The target is ribosomal protein L7Ae from Pseudobutyrivibrio.

Target sequence: MAVDKGLNMISMAMKAGRLVSGEFACEQAIKDGVGELCIVATDASDNTKKSFSNSCEFYDVKYVEYGTKESLGHAIGKEYRASIVVCDENLSLSILDKILK

Starting minibinder, 76 residues: SAIAELEAELNRMMGEIIHSMASSFKLPLVRLAAQIPDALTDAAARRELIAGLREAAQKGNPEQRAKFQRIIQQLQ

Modelled complex:
Amino acid sequence: MAVDKGLNMISMAMKAGRLVSGEFACEQAIKDGVGELCIVATDASDNTKKSFSNSCEFYDVKYVEYGTKESLGHAIGKEYRASIVVCDENLSLSILDKILK
Amino acid sequence: SAIAELEAELNRMMGEIIHSMASSFKLPLVRLAAQIPDALTDAAARRELIAGLREAAQKGNPEQRAKFQRIIQQLQ
Repeated sequence: MAVDKGLNMISMAMKAGRLVSGEFACEQAIKDGVGELCIVATDASDNTKKSFSNSCEFYDVKYVEYGTKESLGHAIGKEYRASIVVCDENLSLSILDKILK
Repeated sequence: SAIAELEAELNRMMGEIIHSMASSFKLPLVRLAAQIPDALTDAAARRELIAGLREAAQKGNPEQRAKFQRIIQQLQ
């Protein structure tokens, strides 16, 4: 099984205190200018995807869909997470580099 | 449900505090807010959240400190 370097970097961002998860915390990070990259699971609901993509567009936060609720959750020590927000510019760029390849 | 209503009220109050605090404090506060769901169903998580809120309150002005204390009261 290939190593997912994007998920590894997400785990590191969580351990470094530069990542939030959960619907309210992610939306809050986007609105208050601390969020740099919003990642929504590909199996998240259409309502969730639309809500975060609209918020990210309005507040100029990078938005991607990646992984699953299970894989994102596991990367940060949870069972399932539909969304995460990376709150560090350099880490966000590094994560994007890994997941967009 | 009563838990869902409490969560919504706690989220609203946290959002107000986060908006009013200096930029350097916003991420730590958003991270505290992210703990709210677990704190509503787990006593150990709730004690940790209350401790974090008390620490954060020390950095606020009197109005902000009062808002933190109100959140803490809702958790107790």

Nothing here has been measured: every structure and every effect on binding is a computed prediction.

## Variant 1: Asn11Val

With Asn11Val, predicted binding weakens sharply. In the starting design, Asn11 on the binder's first helix rests against the target's Phe24, but with valine there, no reliable bound arrangement emerges. Valine branches close to the backbone and lacks asparagine's polar amide, so it may fit poorly beside the ring.

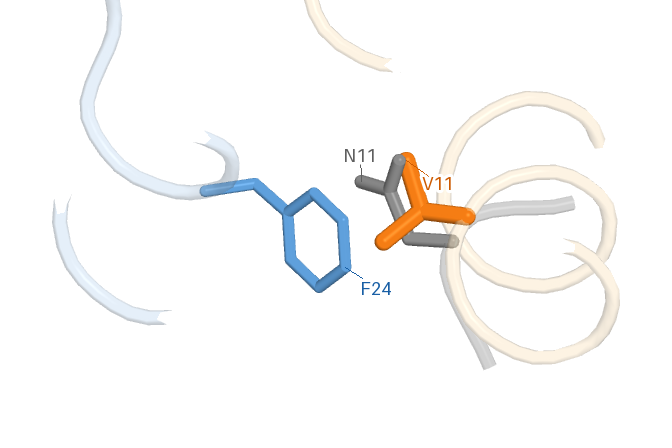
Asn11Val beside target Phe24, with the old side chain in gray, the new one in orange and the target's residues in blue. Throughout, dashed lines are the polar contacts of just the one model drawn; a bond that most other predictions lack is treated as absent in the text.

## Variant 2: Gly15Phe

Gly15Phe behaves as a severely compromised binder in the prediction. Gly15, on helix 1, only grazes the target's Phe24 and Gln28, and the mutant cannot be placed on the target with confidence. Glycine may let the helix approach more closely than a bulky ring would allow.

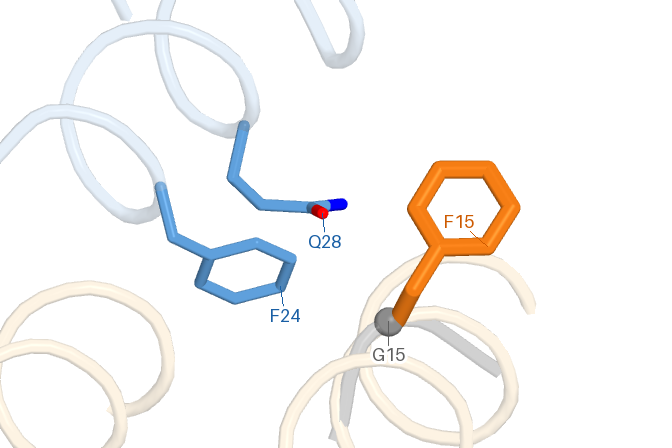
Gly15Phe near target Phe24 and Gln28.

## Variant 3: Asn11Met

The binder carrying Asn11Met is predicted to underperform the running best, still the starting design. The loss is smaller than with valine, although the complex is again too uncertain to show what becomes of the contact with target Phe24. A flexible chain may adapt better than a branched one without truly replacing the amide.

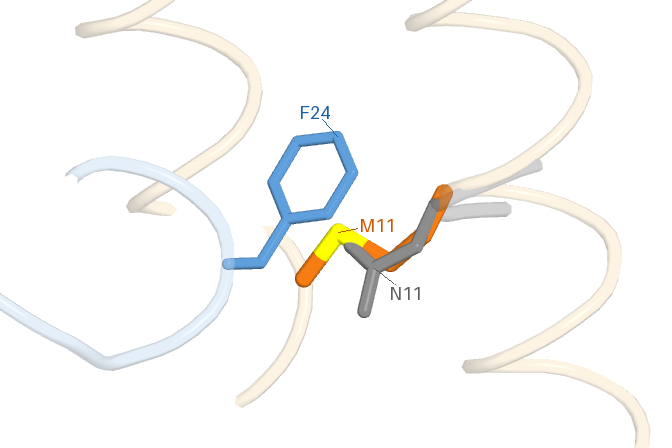
Asn11Met next to target Phe24.

## Variant 4: Gly15Gln + Arg31Ser + Ala34Trp

Should Gly15Gln + Arg31Ser + Ala34Trp be adopted, the target is expected to be held far more weakly. On the binder's second helix, Arg31 originally lies against target Gly17, while Ala34 brushes target Ser21 and Ala25. The variant has no dependable docking position. Enlarging both Gly15 and Ala34 could crowd the binder's contact face, but the three effects cannot be separated.

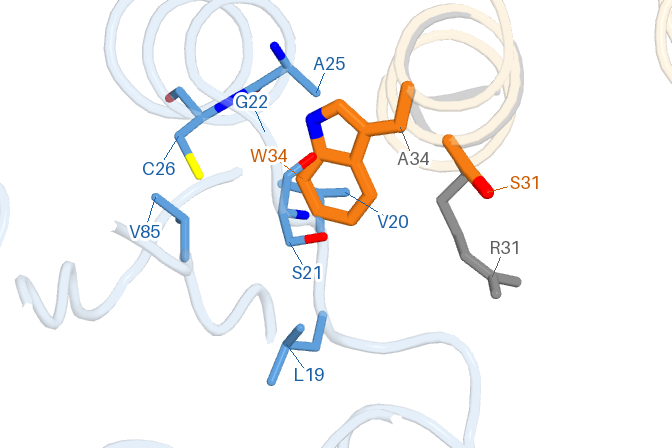
Arg31Ser and Ala34Trp, overlaid on the earlier design's pose, near target residues including Val20, Ser21 and Ala25.

## Variant 5: Asp38Val

With Asp38Val, computed binding weakens. Asp38 on helix 2 forms a salt bridge with the target's Lys78, whereas valine makes no lasting contact. Losing the negative charge opposite that lysine is the likely cost.

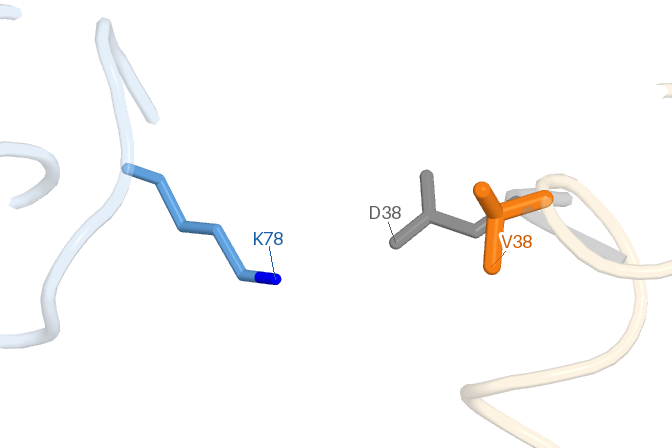
Asp38Val and target Lys78.

## Variant 6: Ile18Val + Lys26Arg + Leu27Ala

Ile18Val + Lys26Arg + Leu27Ala is modelled as a much poorer binder. In the running best, Ile18 on helix 1 meets target Gln28 and Asp32. On helix 2, Lys26 leans on target Val34, and Leu27 on target Arg18 and Cys87. The variant yields no trustworthy complex. Shortening two hydrophobic side chains plausibly strips away packing, though the arginine may contribute too.

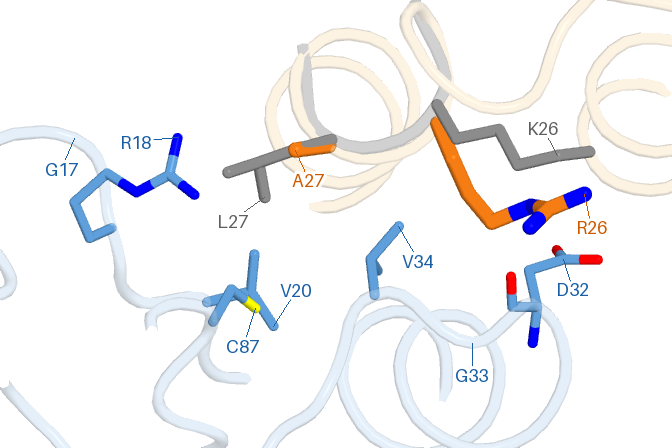
Lys26Arg and Leu27Ala, overlaid on the earlier design's pose, near target residues including Arg18, Asp32, Val34 and Cys87.

## Variant 7: Ile18Phe

Carrying Ile18Phe, the binder falls far short of the running best in predicted binding. Isoleucine fits against the target's Gln28 and Asp32, while phenylalanine leaves the binding mode unresolved. Both are hydrophobic, which suggests that size and shape matter at this position.

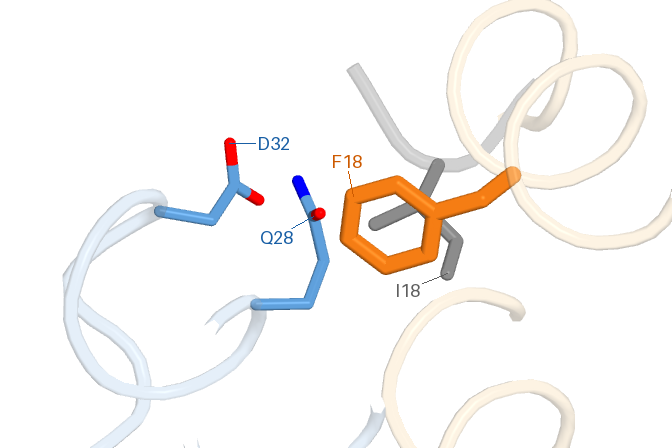
Ile18Phe facing target Gln28 and Asp32.

## Variant 8: Ser23Lys

If Ser23Lys is adopted, the target is predicted to be held more tightly. Ser23 on helix 2 has no stable target contact, and lysine just reaches the target's Gly33. So light a touch hardly explains the gain, though a positive charge might suit the neighborhood of target Asp32. This variant becomes the running best.

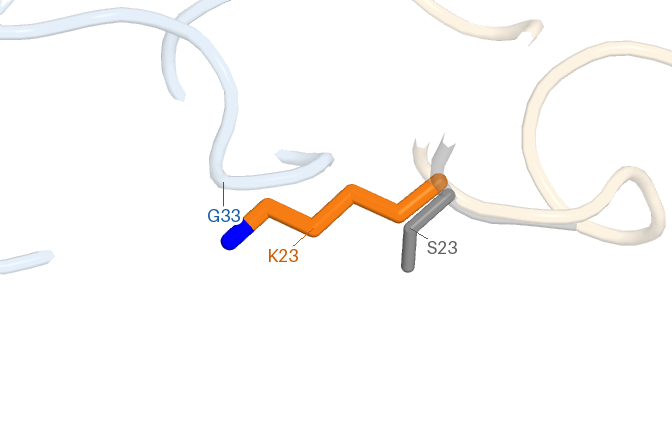
Ser23Lys near target Gly33.

## Variant 9: Asn11Ser

With Asn11Ser, modelled binding weakens. Serine still sits against the target's Phe24, as asparagine does. It is polar but shorter and may cover the ring less well, so polarity alone seems insufficient here.

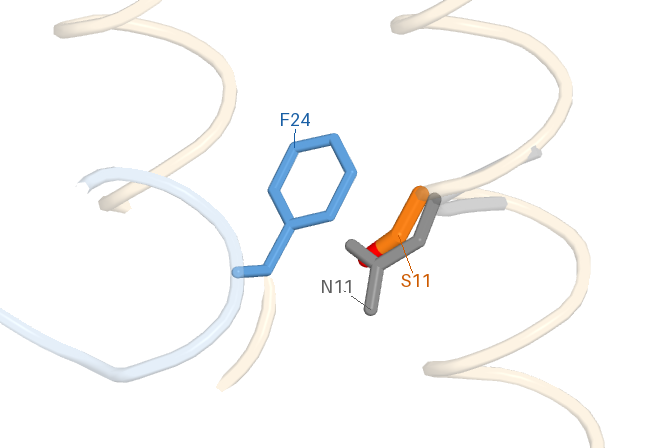
Asn11Ser beside target Phe24.

## Variant 10: Glu5Arg

Glu5Arg behaves about like the running best in predicted binding. Neither side chain at this helix 1 position engages the target steadily, which probably explains why reversing the charge matters so little. The mutation is not kept.

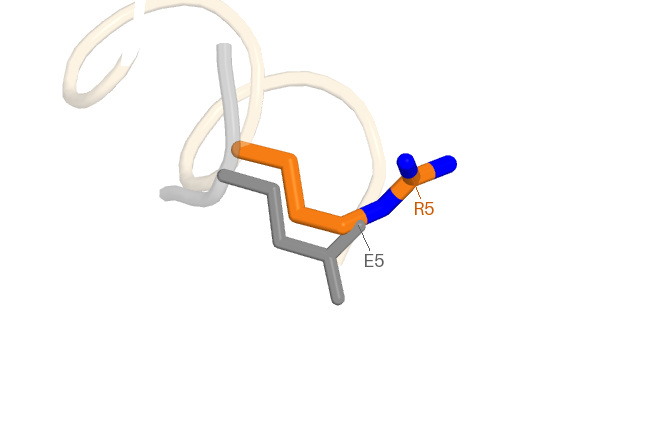
Glu5Arg, with no target residue close enough to be drawn.

## Variant 11: Ala33Met

The binder carrying Ala33Met far outperforms the running best in computed binding. Ala33 on helix 2 touches the target's Phe24; methionine keeps that contact and extends to target Gln28. Its long, flexible, nonpolar chain probably fills space along the target helix that alanine leaves open. Met33 joins Lys23 in the running best.

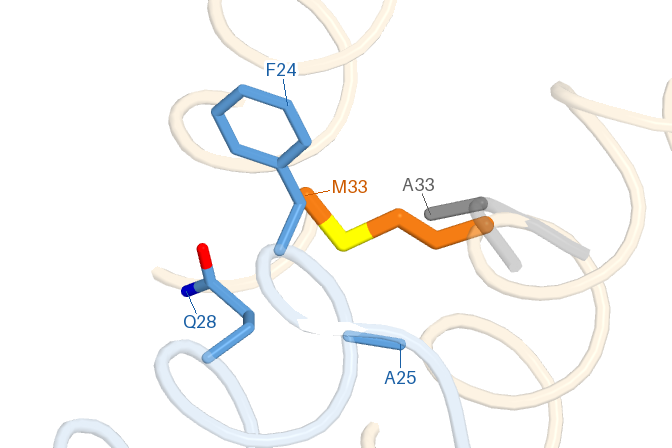
Ala33Met with target Phe24, Ala25 and Gln28.

## Variant 12: Ala8Arg + Met14Leu + Glu55Ala

Should Ala8Arg + Met14Leu + Glu55Ala be adopted, a tighter hold on the target is expected. Ala8 on helix 1 makes no persistent contact, but arginine reaches the target's Phe24. Binder positions 14 (helix 1) and 55 (helix 3) have no steady partner on the target before or after.

Arginine's long chain and flat, charged tip suit aromatic rings, so the new contact is a plausible source of the gain. The other mutations could also help, perhaps through the binder's own fold. All three are carried forward.

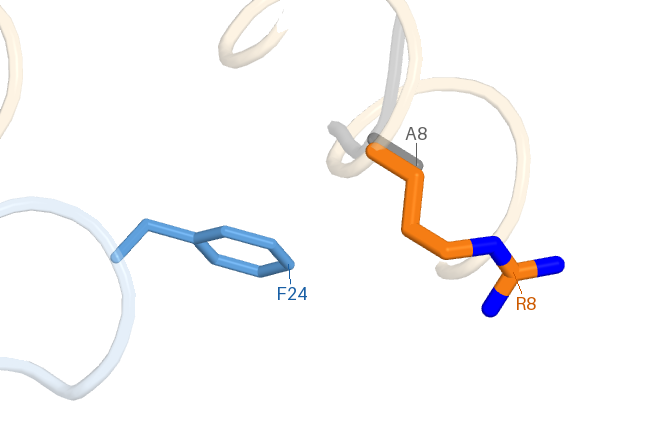
Ala8Arg beside target Phe24.

## Variant 13: Asn11Leu

With Asn11Leu, predicted binding drops steeply. Leucine still contacts the target's Phe24, but the binder's Glu7 and Arg8 both lose their packing against that ring. Asparagine apparently shares Phe24 with its neighbors in a way leucine cannot. A mutation can keep its own contact and still disturb those around it.

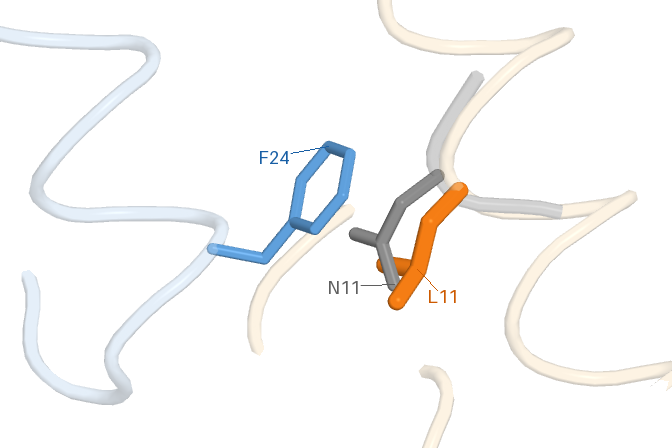
Asn11Leu next to target Phe24.

## Variant 14: Ile18Ala + Val30Leu + Arg31His

Ile18Ala + Val30Leu + Arg31His comes out of the prediction as a greatly weakened binder. Ala18 loses target Gln28 and only skims Asp32. On helix 2, Val30 nestles against target Val20, Ala25 and Gln28, whereas leucine shifts to Gln28, Ala29 and Val34. His31 keeps the contact with target Gly17 and adds a hydrogen bond to its backbone. That bond seems unable to offset the lost and rearranged packing.

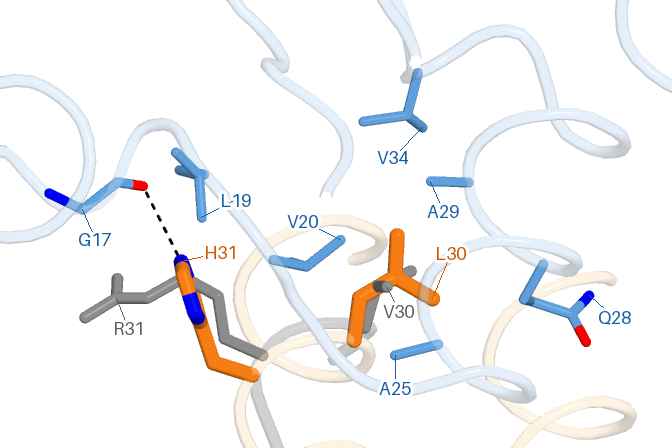
Val30Leu and Arg31His among target residues including Gly17, Val20, Ala25, Gln28, Ala29 and Val34.

## Variant 15: Arg8Ala + Ser24Glu + Met33Ala

Carrying Arg8Ala + Ser24Glu + Met33Ala, the binder trails the running best by a wide margin in modelled binding. Binder position 8 lets go of target Phe24, as does the neighboring Glu7. Ala33 retains Phe24 but gives up methionine's reach to target Ala25 and Gln28. The binder's own residue 24, on helix 2, has no stable contact either way. The result fits the earlier gains being undone, without showing each mutation's share.

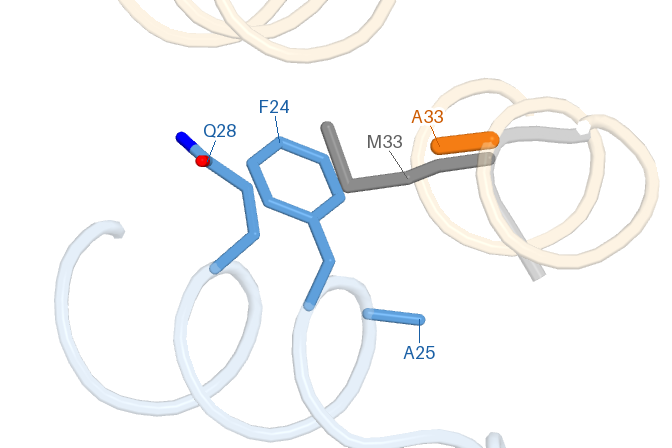
Met33Ala with target Phe24, Ala25 and Gln28.

## Variant 16: Ile18Leu

If Ile18Leu is adopted, the predicted hold on the target is far weaker. Leucine meets the same target residues, Gln28 and Asp32, yet binder Val30 loses target Gln28 and binder Met33 loses target Phe24. Simply moving a side-chain branch may alter how both helices sit. As with phenylalanine, being hydrophobic appears no substitute for isoleucine's shape.

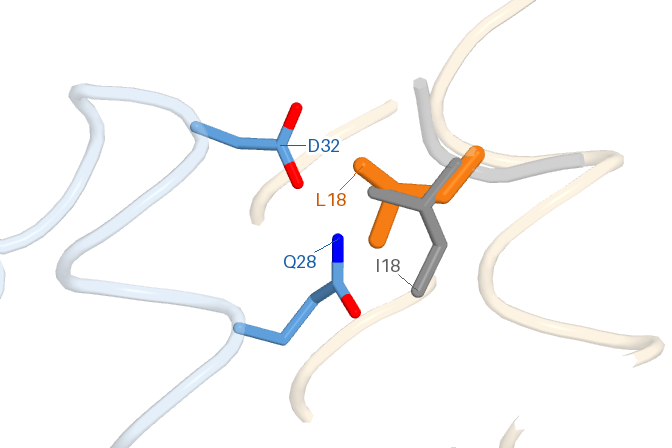
Ile18Leu facing target Gln28 and Asp32.

## Variant 17: Arg8Met + Lys26Arg + Arg31Leu

With Arg8Met + Lys26Arg + Arg31Leu, computed binding weakens. Met8 only brushes the target's Phe24, where arginine lay against it. In the running best, Lys26 forms a salt bridge with target Asp32 and leans on Val34; arginine trades these for a hydrogen bond to the Asp32 backbone. Binder position 31 moves from target Gly17 to Val20. The looser ring contact and missing salt bridge are plausible causes, though neither is tested alone.

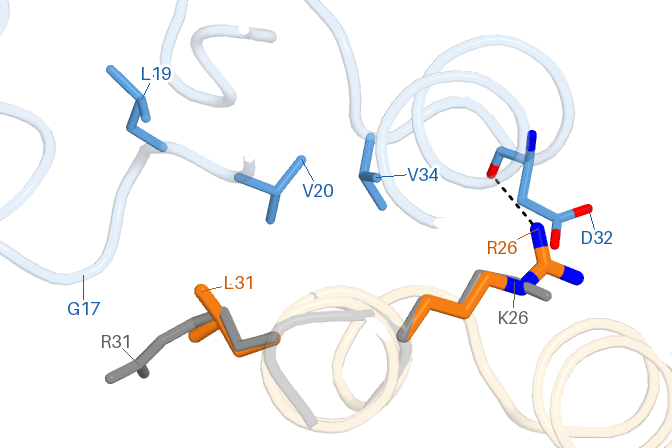
Lys26Arg and Arg31Leu near target Gly17, Leu19, Val20, Asp32 and Val34.

## The final design

The overall best is variant 12, which carries Ala8Arg + Met14Leu + Ser23Lys + Ala33Met + Glu55Ala. It is predicted to bind far better than the starting design, and its interface is modelled with confidence.

Final sequence: SAIAELERELNRMLGEIIHSMAKSFKLPLVRLMAQIPDALTDAAARRELIAGLRAAAQKGNPEQRAKFQRIIQQLQ

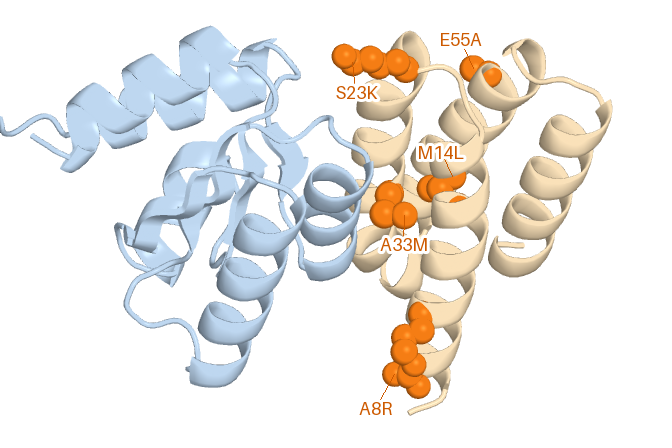
The final complex, with the target in pale blue, the binder in pale orange and the side chains that differ from the start as orange spheres.

## What this target wants

The predictions favor a binder that surrounds the target's Phe24, using Glu7, Arg8 and Asn11 from helix 1 and Met33 from helix 2. A long, flexible, nonpolar side chain at binder position 33 gives the clearest single gain. Arginine looks useful at position 8, though it is only ever changed alongside other residues. At position 11, asparagine's compact amide is preferred to valine, methionine, serine and leucine.

Aliphatic side chains carry the adjoining packing: Ile18 against target Gln28 and Asp32, Leu27 against target Arg18 and Cys87, and Val30 against target Val20, Ala25 and Gln28. The favored design also pairs Asp38 with target Lys78 and offers target Asp32 a salt bridge from Lys26 and a hydrogen bond from His19. Its Arg31 covers target Gly17, and lysine is preferred to serine at binder position 23.

The predictions argue against bulk at binder position 15, a differently shaped hydrophobic residue at 18, and removing the charge at 38. They reward added hydrophobic surface where it appears to fill a gap, and penalize swaps that dislodge neighboring side chains from the target's Phe24.